The target was a bacterial GyrI-like small molecule binding domain-containing protein.

Target sequence: MKYEWKKADKELYLPKNKPVLVTVPAFNFFMMEGKGDPSSESFSEQVGLLYSLAYSVKMMPKKGITPEGYYEFSVFPLEGIWDLVEEAKVKETLDKDDFKYTIMIRQPDFVTERLAQDVLAGVKEKKPHPFLDRVRFGQLEEGLCLQMLHIGPYDEEFKSFSLMEDYCRKHNFRRKTKIHREIYLSDPRRTQPDKLKTVLRFKVENSLSSD

Starting nanobody sequence: EVQLLESGGGEVQPGGSLRLSCAASGFDISDADLSWYRQAPGKQREWVSTIAFNGETFYAESVKGRFTISRDNAKNTLYLQMSSLRAEDTAVYYCAAELHDIGPDDVPDNPQLEYWGQGTLVTVKP

Here is the predicted structure of the unmutated complex.
């Protein structure tokens, strides 16, 4: 049986185009931190290297190496954590260079730290690239979040965030930070901007429970 | 509405070459991981090669150096160039697609994620 995140984790990855609460458990990721414009060739190279790592895990048994606990799985979607650099937090007007990010691809539970390091070493040998020195493997847990599917251009995400903030006000939740998570369900290189699909997510807490 | 149609199979002498094609419809092949599999009579289906959506290619050890997977996004077609063919390469060859992106018909209720062609026969004469 193949682990297909579109079926197994539908509530996390395929929400409706409306705000919904979810509890996001701990997952393991290959991650890479960066700053600046996500439309750059540098960003595209970073994304490509993360996918090379993820596919190296997926393809191991076909190459004669079956890790302990291995199961067939669909490569997970690219995710990003987005925040402002410290200098930009006091600006009145933001630009694309004011952001810092962590981009990441979730790995199945059988990927241990040791396996992750072996995979990273193998990719470095096959595809040497200085950005691979930025890669780390680790666990992140978001807990209680609000999320929704955003359909359309990235620069229209403020419309979806507005709906999410309205939900918080109406239902007594408070957004915990300005940091947000994006999960990319389409490839911007091949998808018309108005057809892009992105899950937007941020951490919340119940306003009433803060009493 | 997603369809995969293989062609290019046939009979060939040992050491010969063939190019298999897989025409896709109903989705953009650049949004999928695309694979070739093969099944010899009386044997289990075995993986041959994959081109991931990001363009990275992978090969079974038994075909590495002899087979080349490629795609033409403009023609929405996957290829397998086979050379130095051997008797053990005789099989029905299947293309398969694993959709990485969500198409309009797949939005969130029970997406079909994996599709297979009907196969094309390759026979390498003894």
């Amino acid at each position: 049986m193949k682990y297909e995140w579109k079926k197994a984790d539908k509530e996390l990855y395929l929400p409706k185009n409306k705000p919904v609460l979810v509890t996001v458990p701990a997952f393991n990721f290959f991650m890479m931190e960066g700053k600046g414009d996500p439309s750059s060739e540098s960003f595209s190279e970073q994304v490509g290297l993360l996918y090379s790592l993820a596919y190296s895990v997926k393809m191991m048994p076909k190459k004669g190496i079956t890790p302990e606990g291995y199961y067939e799985f669909s490569v997970f979607p690219l995710e990003g954590i987005w925040d402002l650099v410290e200098e930009a937090k006091v600006k009145e007007t933001l630009d694309k260079d004011d952001f810092k990010y962590t981009i990441m691809i979730r790995q199945p539970d059988f990927v241990t730290e040791r396996l992750a390091q072996d995979v990273l070493a193998g990719v470095k040998e096959k595809k040497p690239h200085p950005f691979l020195d930025r890669v780390r493997f680790g666990q992140l847990e978001e807990g209680l979040c609000l999320q929704m599917l955003h359909i359309g251009p990235y620069d229209e995400e403020f419309k979806s965030f507005s709906l999410m903030e309205d939900y918080c006000r109406k239902h007594n939740f408070r957004r915990k930070t300005k940091i947000h998570r994006e999960i990319y369900l389409s490839d911007p290189r091949r998808t018309q901007p108005d057809k892009l699909k992105t899950v937007l997510r941020f951490k919340v807490e119940n306003s009433l429970s803060s009493d | 509405e997603v369809q995969l149609l293989e062609s290019g199979g046939g009979e060939v002498q040992p050491g010969g070459s063939l190019r298999l094609s897989c025409a896709a419809s109903g989705f953009d092949i650049s949004d999928a991981d695309l694979s070739w599999y093969r099944q010899a009579p009386g044997k289990q289906r075995e993986w041959v090669s994959t081109i991931a959506f990001n363009g990275e290619t992978f090969y079974a050890e038994s075909v590495k150096g002899r087979f080349t997977i490629s795609r033409d996004n403009a023609k929405n077609t996957l290829y397998l160039q086979m050379s130095s063919l051997r008797a053990e390469d005789t099989a029905v060859y299947y293309c398969a697609a694993e959709l990485h992106d969500i198409g309009p018909d797949d939005v969130p209720d029970n997406p079909q994620l994996e599709y297979w062609g009907q196969g094309t026969l390759v026979t390498v004469k003894p």

Every structure and binding outcome described here came from computation, and none was measured in an experiment.

## Mutant 1: I102L

Binder residue I102, in CDR3, lay against target K6, L14 and L185. Its replacement with leucine was predicted to be tolerated, and the starting design remained the reference, the design on which the next mutant was built and against which it was judged. L102 met the same target residues, while binder P104 gained a backbone hydrogen bond to target K197. The two isomers are alike in size and hydrophobicity, which probably made them interchangeable in this setting.

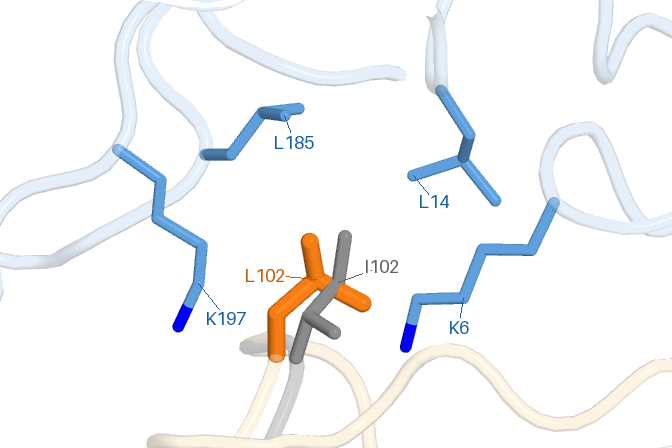
Close-up of I102L, with the old side chain in gray, the new one in orange and target K6, L14, L185 and K197 in blue. Throughout, dashed lines are the polar contacts of just the one model drawn; only those that persist from model to model count as bonds in the text.

## Mutant 2: D33L

In CDR1, binder D33 rested against target Y55 and formed a hydrogen bond with it. D33L was predicted to be severely damaging and was not kept. The mutant could not be placed reliably on the target, so its contacts were unknown. Leucine is branched like aspartate, but its side chain cannot accept a hydrogen bond, suggesting that the polar link to Y55 helped to seat the binder.

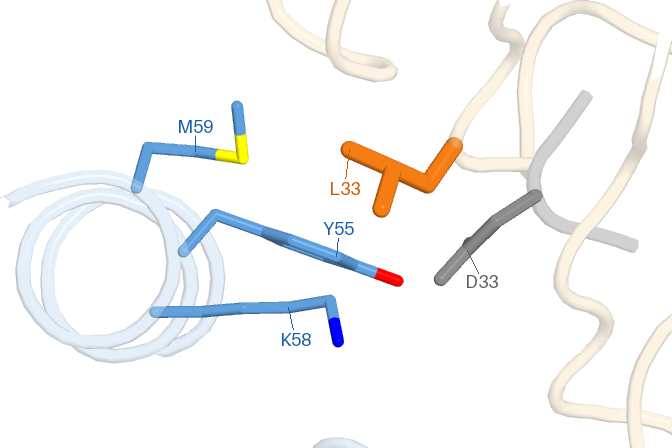
The D33L edit, shown with target Y55, K58 and M59.

## Mutant 3: A52L

A52L enlarged a CDR2 residue that also touched target Y55. The edit was predicted to be damaging, and alanine was retained. L52 still reached Y55, but binder E56 no longer lay against target S52. The added bulk may have been hard to accommodate beside the tyrosine ring without displacing the neighbouring part of CDR2.

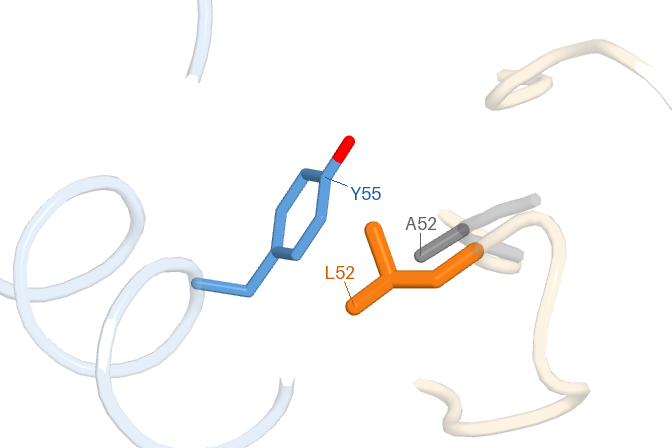
The A52L edit beside target Y55.

## Mutant 4: F58V

The ring of binder F58, in CDR2, contacted target Y55 and M59. Exchanging it for valine was predicted to be damaging, so the reference was unchanged. V58 only grazed target M59 and K63, and the contact with Y55 was gone. Tyrosine and methionine both make good partners for an aromatic ring, and valine was probably too short to span them.

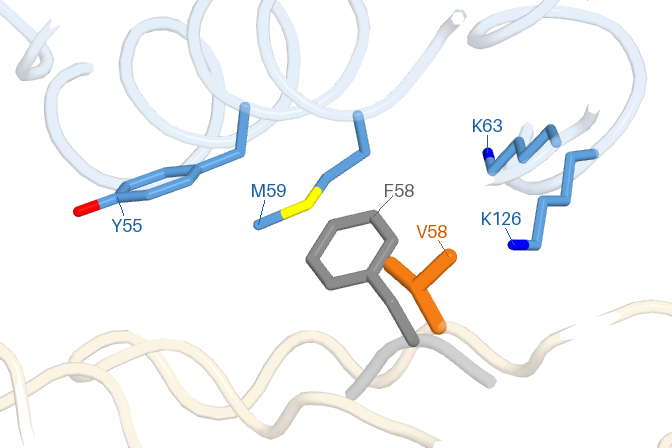
Close-up of F58V with target Y55, M59, K63 and K126.

## Mutant 5: H100V

Binder H100, in CDR3, was hydrogen-bonded to target K6 through its backbone. H100V was predicted to be advantageous, and this mutant became the reference. V100 preserved the bond to K6. Elsewhere in the loop, P111 gained a backbone hydrogen bond to target K7, and I102 lost contact with target L185. The contacts of position 100 itself did not explain the gain. One possibility is that valine, whose β-branching favors an extended backbone, acted on the shape of CDR3.

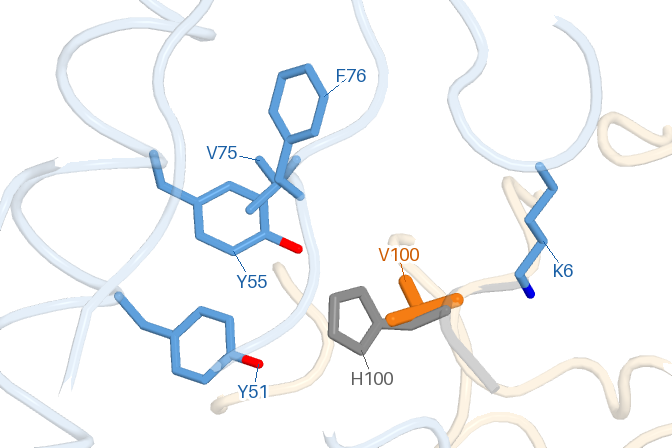
The H100V edit, drawn with target K6, Y51, Y55, V75 and F76.

## Mutant 6: A52Y and V100Y

Tyrosine replaced both binder A52, which touched target Y55, and binder V100, whose backbone bonded to target K6. Together the edits were predicted to be highly damaging, and neither was carried forward. No dependable model of the complex emerged. Crowding at position 52 would agree with the result for A52L, but a contribution from V100Y could not be excluded.

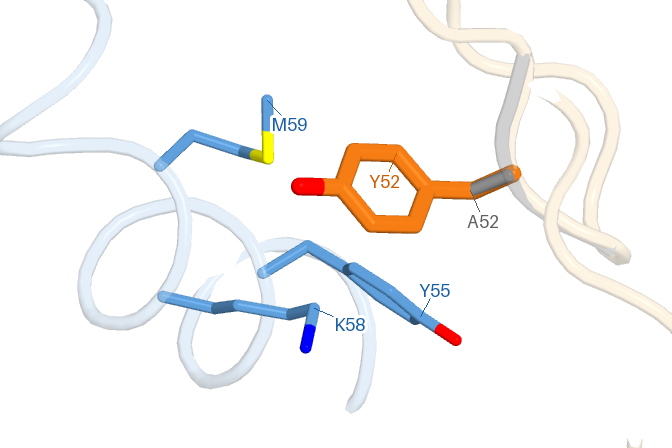
A52Y with target Y55, K58 and M59, with the mutant superimposed on the pose of the reference.

## Mutant 7: D33E

D33E lengthened by one methylene the CDR1 side chain that contacted and hydrogen-bonded to target Y55, leaving its charge the same. This mutant was predicted to be damaging and was set aside. E33 lay against target Y55 and K58 and formed a salt bridge with the lysine, but the hydrogen bond to Y55 was absent. Taken with D33L, the result suggested that the site favored a carboxylate at the particular reach of aspartate. A new salt bridge apparently did not compensate for the altered geometry.

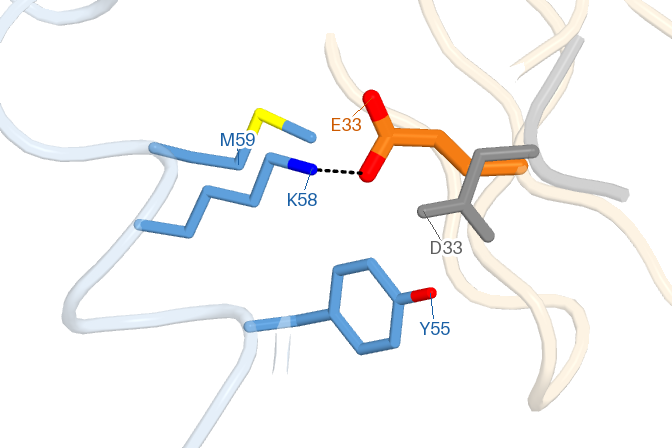
Close-up of D33E with target Y55, K58 and M59.

## Mutant 8: D101F

In the reference, binder D101 of CDR3 sat against target S186. Phenylalanine at this position was predicted to be strongly advantageous, giving a new reference that carried H100V and D101F. F101 contacted both S186 and D187 of the target. Binder D109 gained a backbone hydrogen bond to target K10, whereas binder S30 lost a hydrogen bond to target R190.

The edit removed a negative charge from the vicinity of the acidic D187 and supplied a broad ring to lie along the target loop. Either effect could have contributed, as could the lower cost of stripping water from a nonpolar side chain.

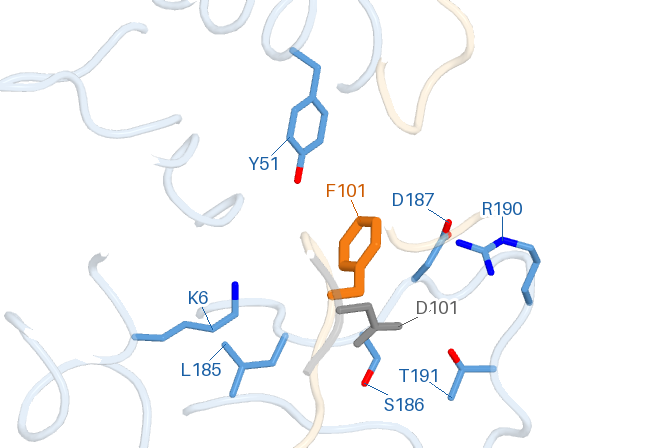
The D101F edit among target K6, Y51, L185, S186, D187, R190 and T191.

## Mutant 9: E98G and L113F

E98G and L113F both fell in CDR3. Binder E98 formed salt bridges with target K2 and K58 and both touched and hydrogen-bonded to target S74, although it lay near the like charge of target E4. Binder L113 contacted target E4 and K6. The pair was predicted to be severely damaging, and the reference stood.

The binder shifted on the target, leaving G98 without a stable contact and F113 against target Y55. Salt bridges from binder D28 to target R190 and from binder E114 to target K2 also disappeared. Loss of the polar network around E98 was a plausible cause, but it could not be separated from the effect of the larger residue at 113.

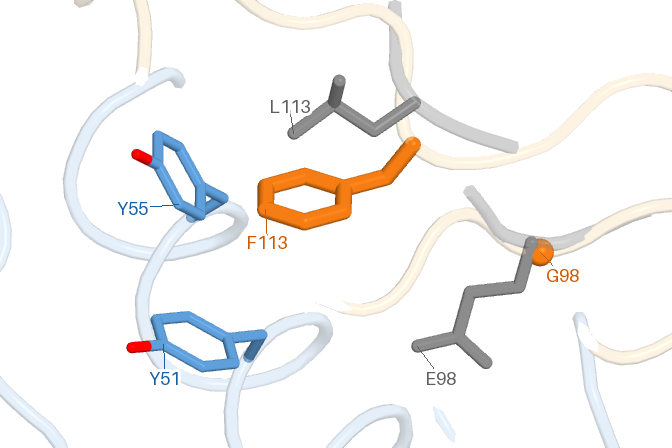
L113F and E98G with target Y51 and Y55, with the reference binder superimposed on the pose of the mutant.

## Mutant 10: A52P and P111V

A52P altered the CDR2 alanine beside target Y55, and P111V altered a CDR3 proline that only brushed target K7. The combination was predicted to be tolerated, with no clear gain, and was not adopted. P52 still met Y55, while V111 had no persistent partner on the target. Binder S30 regained a hydrogen bond to target R190, and binder N54 and P108 came against target Y55 and L14, respectively. Compact proline may have fitted where leucine had not. The additional contacts did not translate into a better prediction.

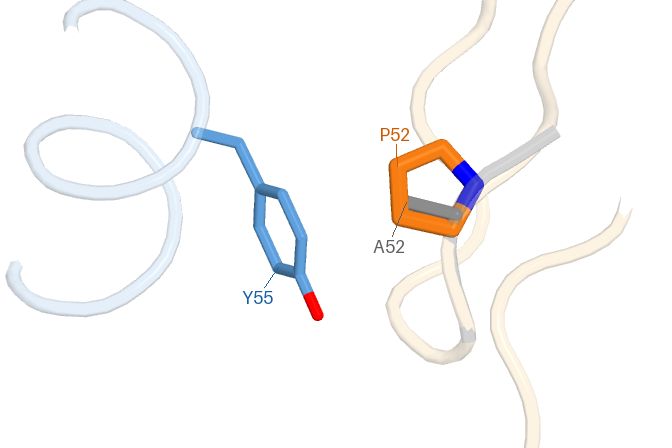
Close-up of A52P next to target Y55.

## Mutant 11: D109G

Binder D109, in CDR3, made a backbone hydrogen bond to target K10. Removing its side chain through D109G was predicted to be damaging, so aspartate stayed. G109 kept the bond, and binder D106 added a backbone hydrogen bond to target K197, which left the loss unexplained by contacts. Glycine may have made the loop too flexible, or the negative charge may have been useful near this lysine-rich surface.

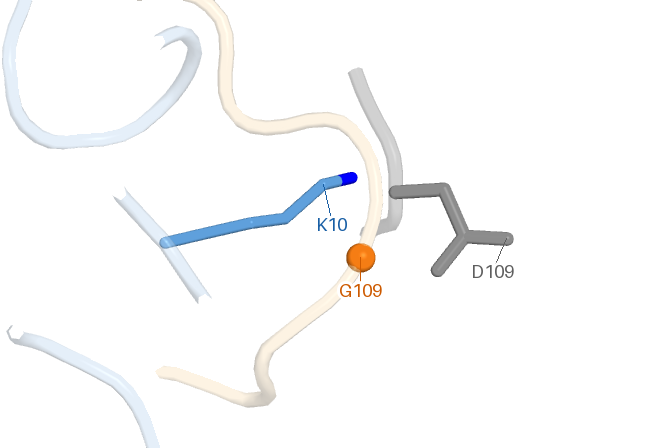
The D109G edit with target K10.

## Mutant 12: E98G and P104Y

E98G, which removed the binder side chain linked to target K2, K58 and S74, was combined with P104Y, at a CDR3 position in marginal contact with target K197. The mutant was predicted to be highly damaging and was discarded. Its placement on the target was too uncertain for contacts to be assigned. Both mutants containing E98G had thus fared very poorly, which pointed to a need for the glutamate, although that edit was never examined alone.

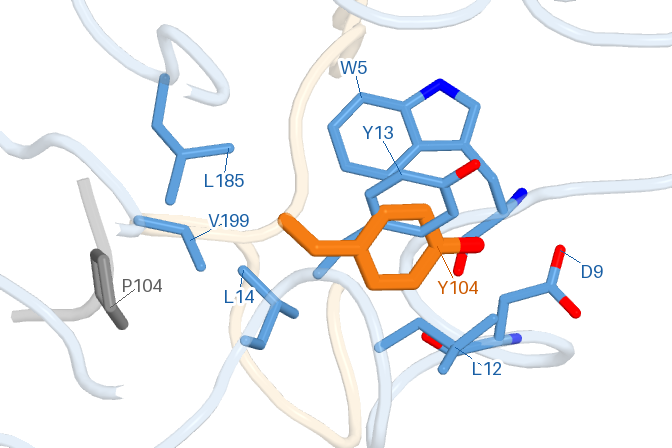
P104Y with target W5, D9, L12, Y13, L14, L185 and V199, with the mutant overlaid on the pose of the reference.

## Mutant 13: S30W

Binder S30, in CDR1, lay against target R190. Tryptophan there was predicted to be tolerated but essentially neutral, and the reference kept its serine. W30 also contacted R190, while the salt bridge between binder D31 and that arginine was lost. The position evidently had room for a large residue. An indole ring can associate favorably with arginine, but any such benefit may have been offset by the lost charge pair.

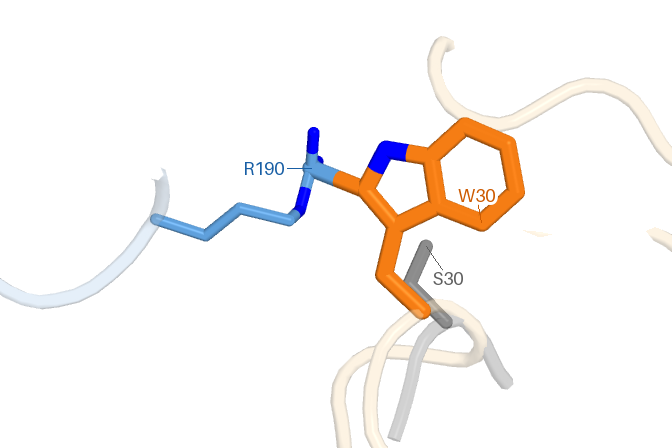
Close-up of S30W with target R190.

## Mutant 14: A32F and I102L

A32F changed a CDR1 residue with no consistent target contact, and I102L changed a CDR3 residue that by then touched only target K6. Jointly they were predicted to be advantageous, and both entered the reference.

F32 likewise made no lasting contact with the target. L102 lay against target L185 and K197 and formed a backbone-to-backbone hydrogen bond with L185, while binder L99 came against target K6. The salt bridges from binder D28 and D31 to target R190 were lost, as was the contact between framework W47 and target M59.

Closer pairing of CDR3 with the target loop around L185 may have outweighed these losses. However, I102L had been neutral in the starting design. The gain could therefore have reflected its new neighbours V100 and F101, an indirect effect of F32 on the binder's loops, or both.

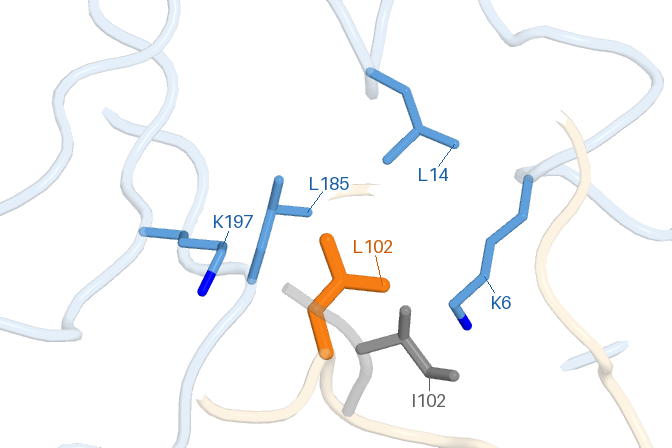
The I102L edit, drawn with target K6, L14, L185 and K197.

## Mutant 15: T50G and D105Y

T50G removed a CDR2 side chain that rested on target M59, and D105Y replaced a CDR3 aspartate that lightly touched target K197. These edits were predicted to be severely damaging and were not retained. The binder adopted a different pose, in which G50 had no stable target contact and Y105 lay against target R190. Lost support at M59, lost charge near K197 or the bulk of the new ring could each have favored the rearrangement.

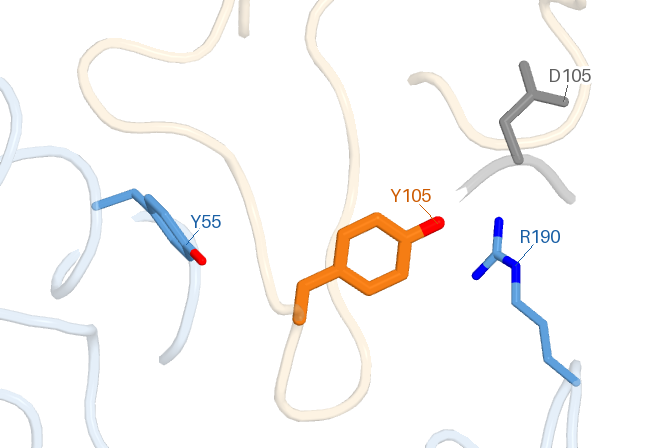
D105Y with target Y55 and R190, with the reference binder overlaid on the pose of the mutant.

## Final design and target preferences

The best design was mutant 14, which carried A32F, H100V, D101F and I102L. Relative to the start, this set of edits was predicted to be strongly advantageous, and the interface was modelled with confidence.

Final nanobody sequence: EVQLLESGGGEVQPGGSLRLSCAASGFDISDFDLSWYRQAPGKQREWVSTIAFNGETFYAESVKGRFTISRDNAKNTLYLQMSSLRAEDTAVYYCAAELVFLGPDDVPDNPQLEYWGQGTLVTVKP

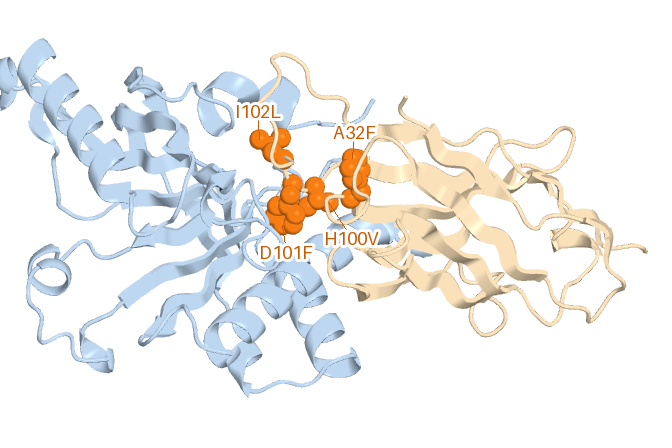
The whole final complex, with the target in pale blue, the binder in pale orange and the side chains that differ from the start as orange spheres.

Around target Y55, the predictions favored a close fit from CDR1 and CDR2. This meant aspartate at binder position 33 for the hydrogen bond, a compact alanine or proline at 52, and an aromatic ring at 58 spanning target Y55 and M59. Binder F53 against target Y51 and Y55, binder T50 against target M59, and binder E56 bonded to target S52 completed this patch, although none of them was varied alone.

In CDR3, the favored design retained E98 between target K2 and K58, and D109 beside target K10 and K16, so that acidic side chains met a basic surface. It also had a hydrophobic run of V100, F101 and L102, with the last two lying along the target loop from L185 to D187. Backbone hydrogen bonds joined binder L102 to target L185 and binder G103 and P104 to target K197, while binder L99 and L113 covered target K6.

The predictions disfavored lengthening D33 or making it nonpolar, adding a bulky residue at 52, and shrinking F58. They also went against every mutant that introduced glycine, whether alone at 109 or with a second edit at 50 or 98. Overall, they favored preserving the fit around target Y55 and the acidic residues at binder positions 98 and 109, while presenting nonpolar CDR3 side chains to the target loop around L185.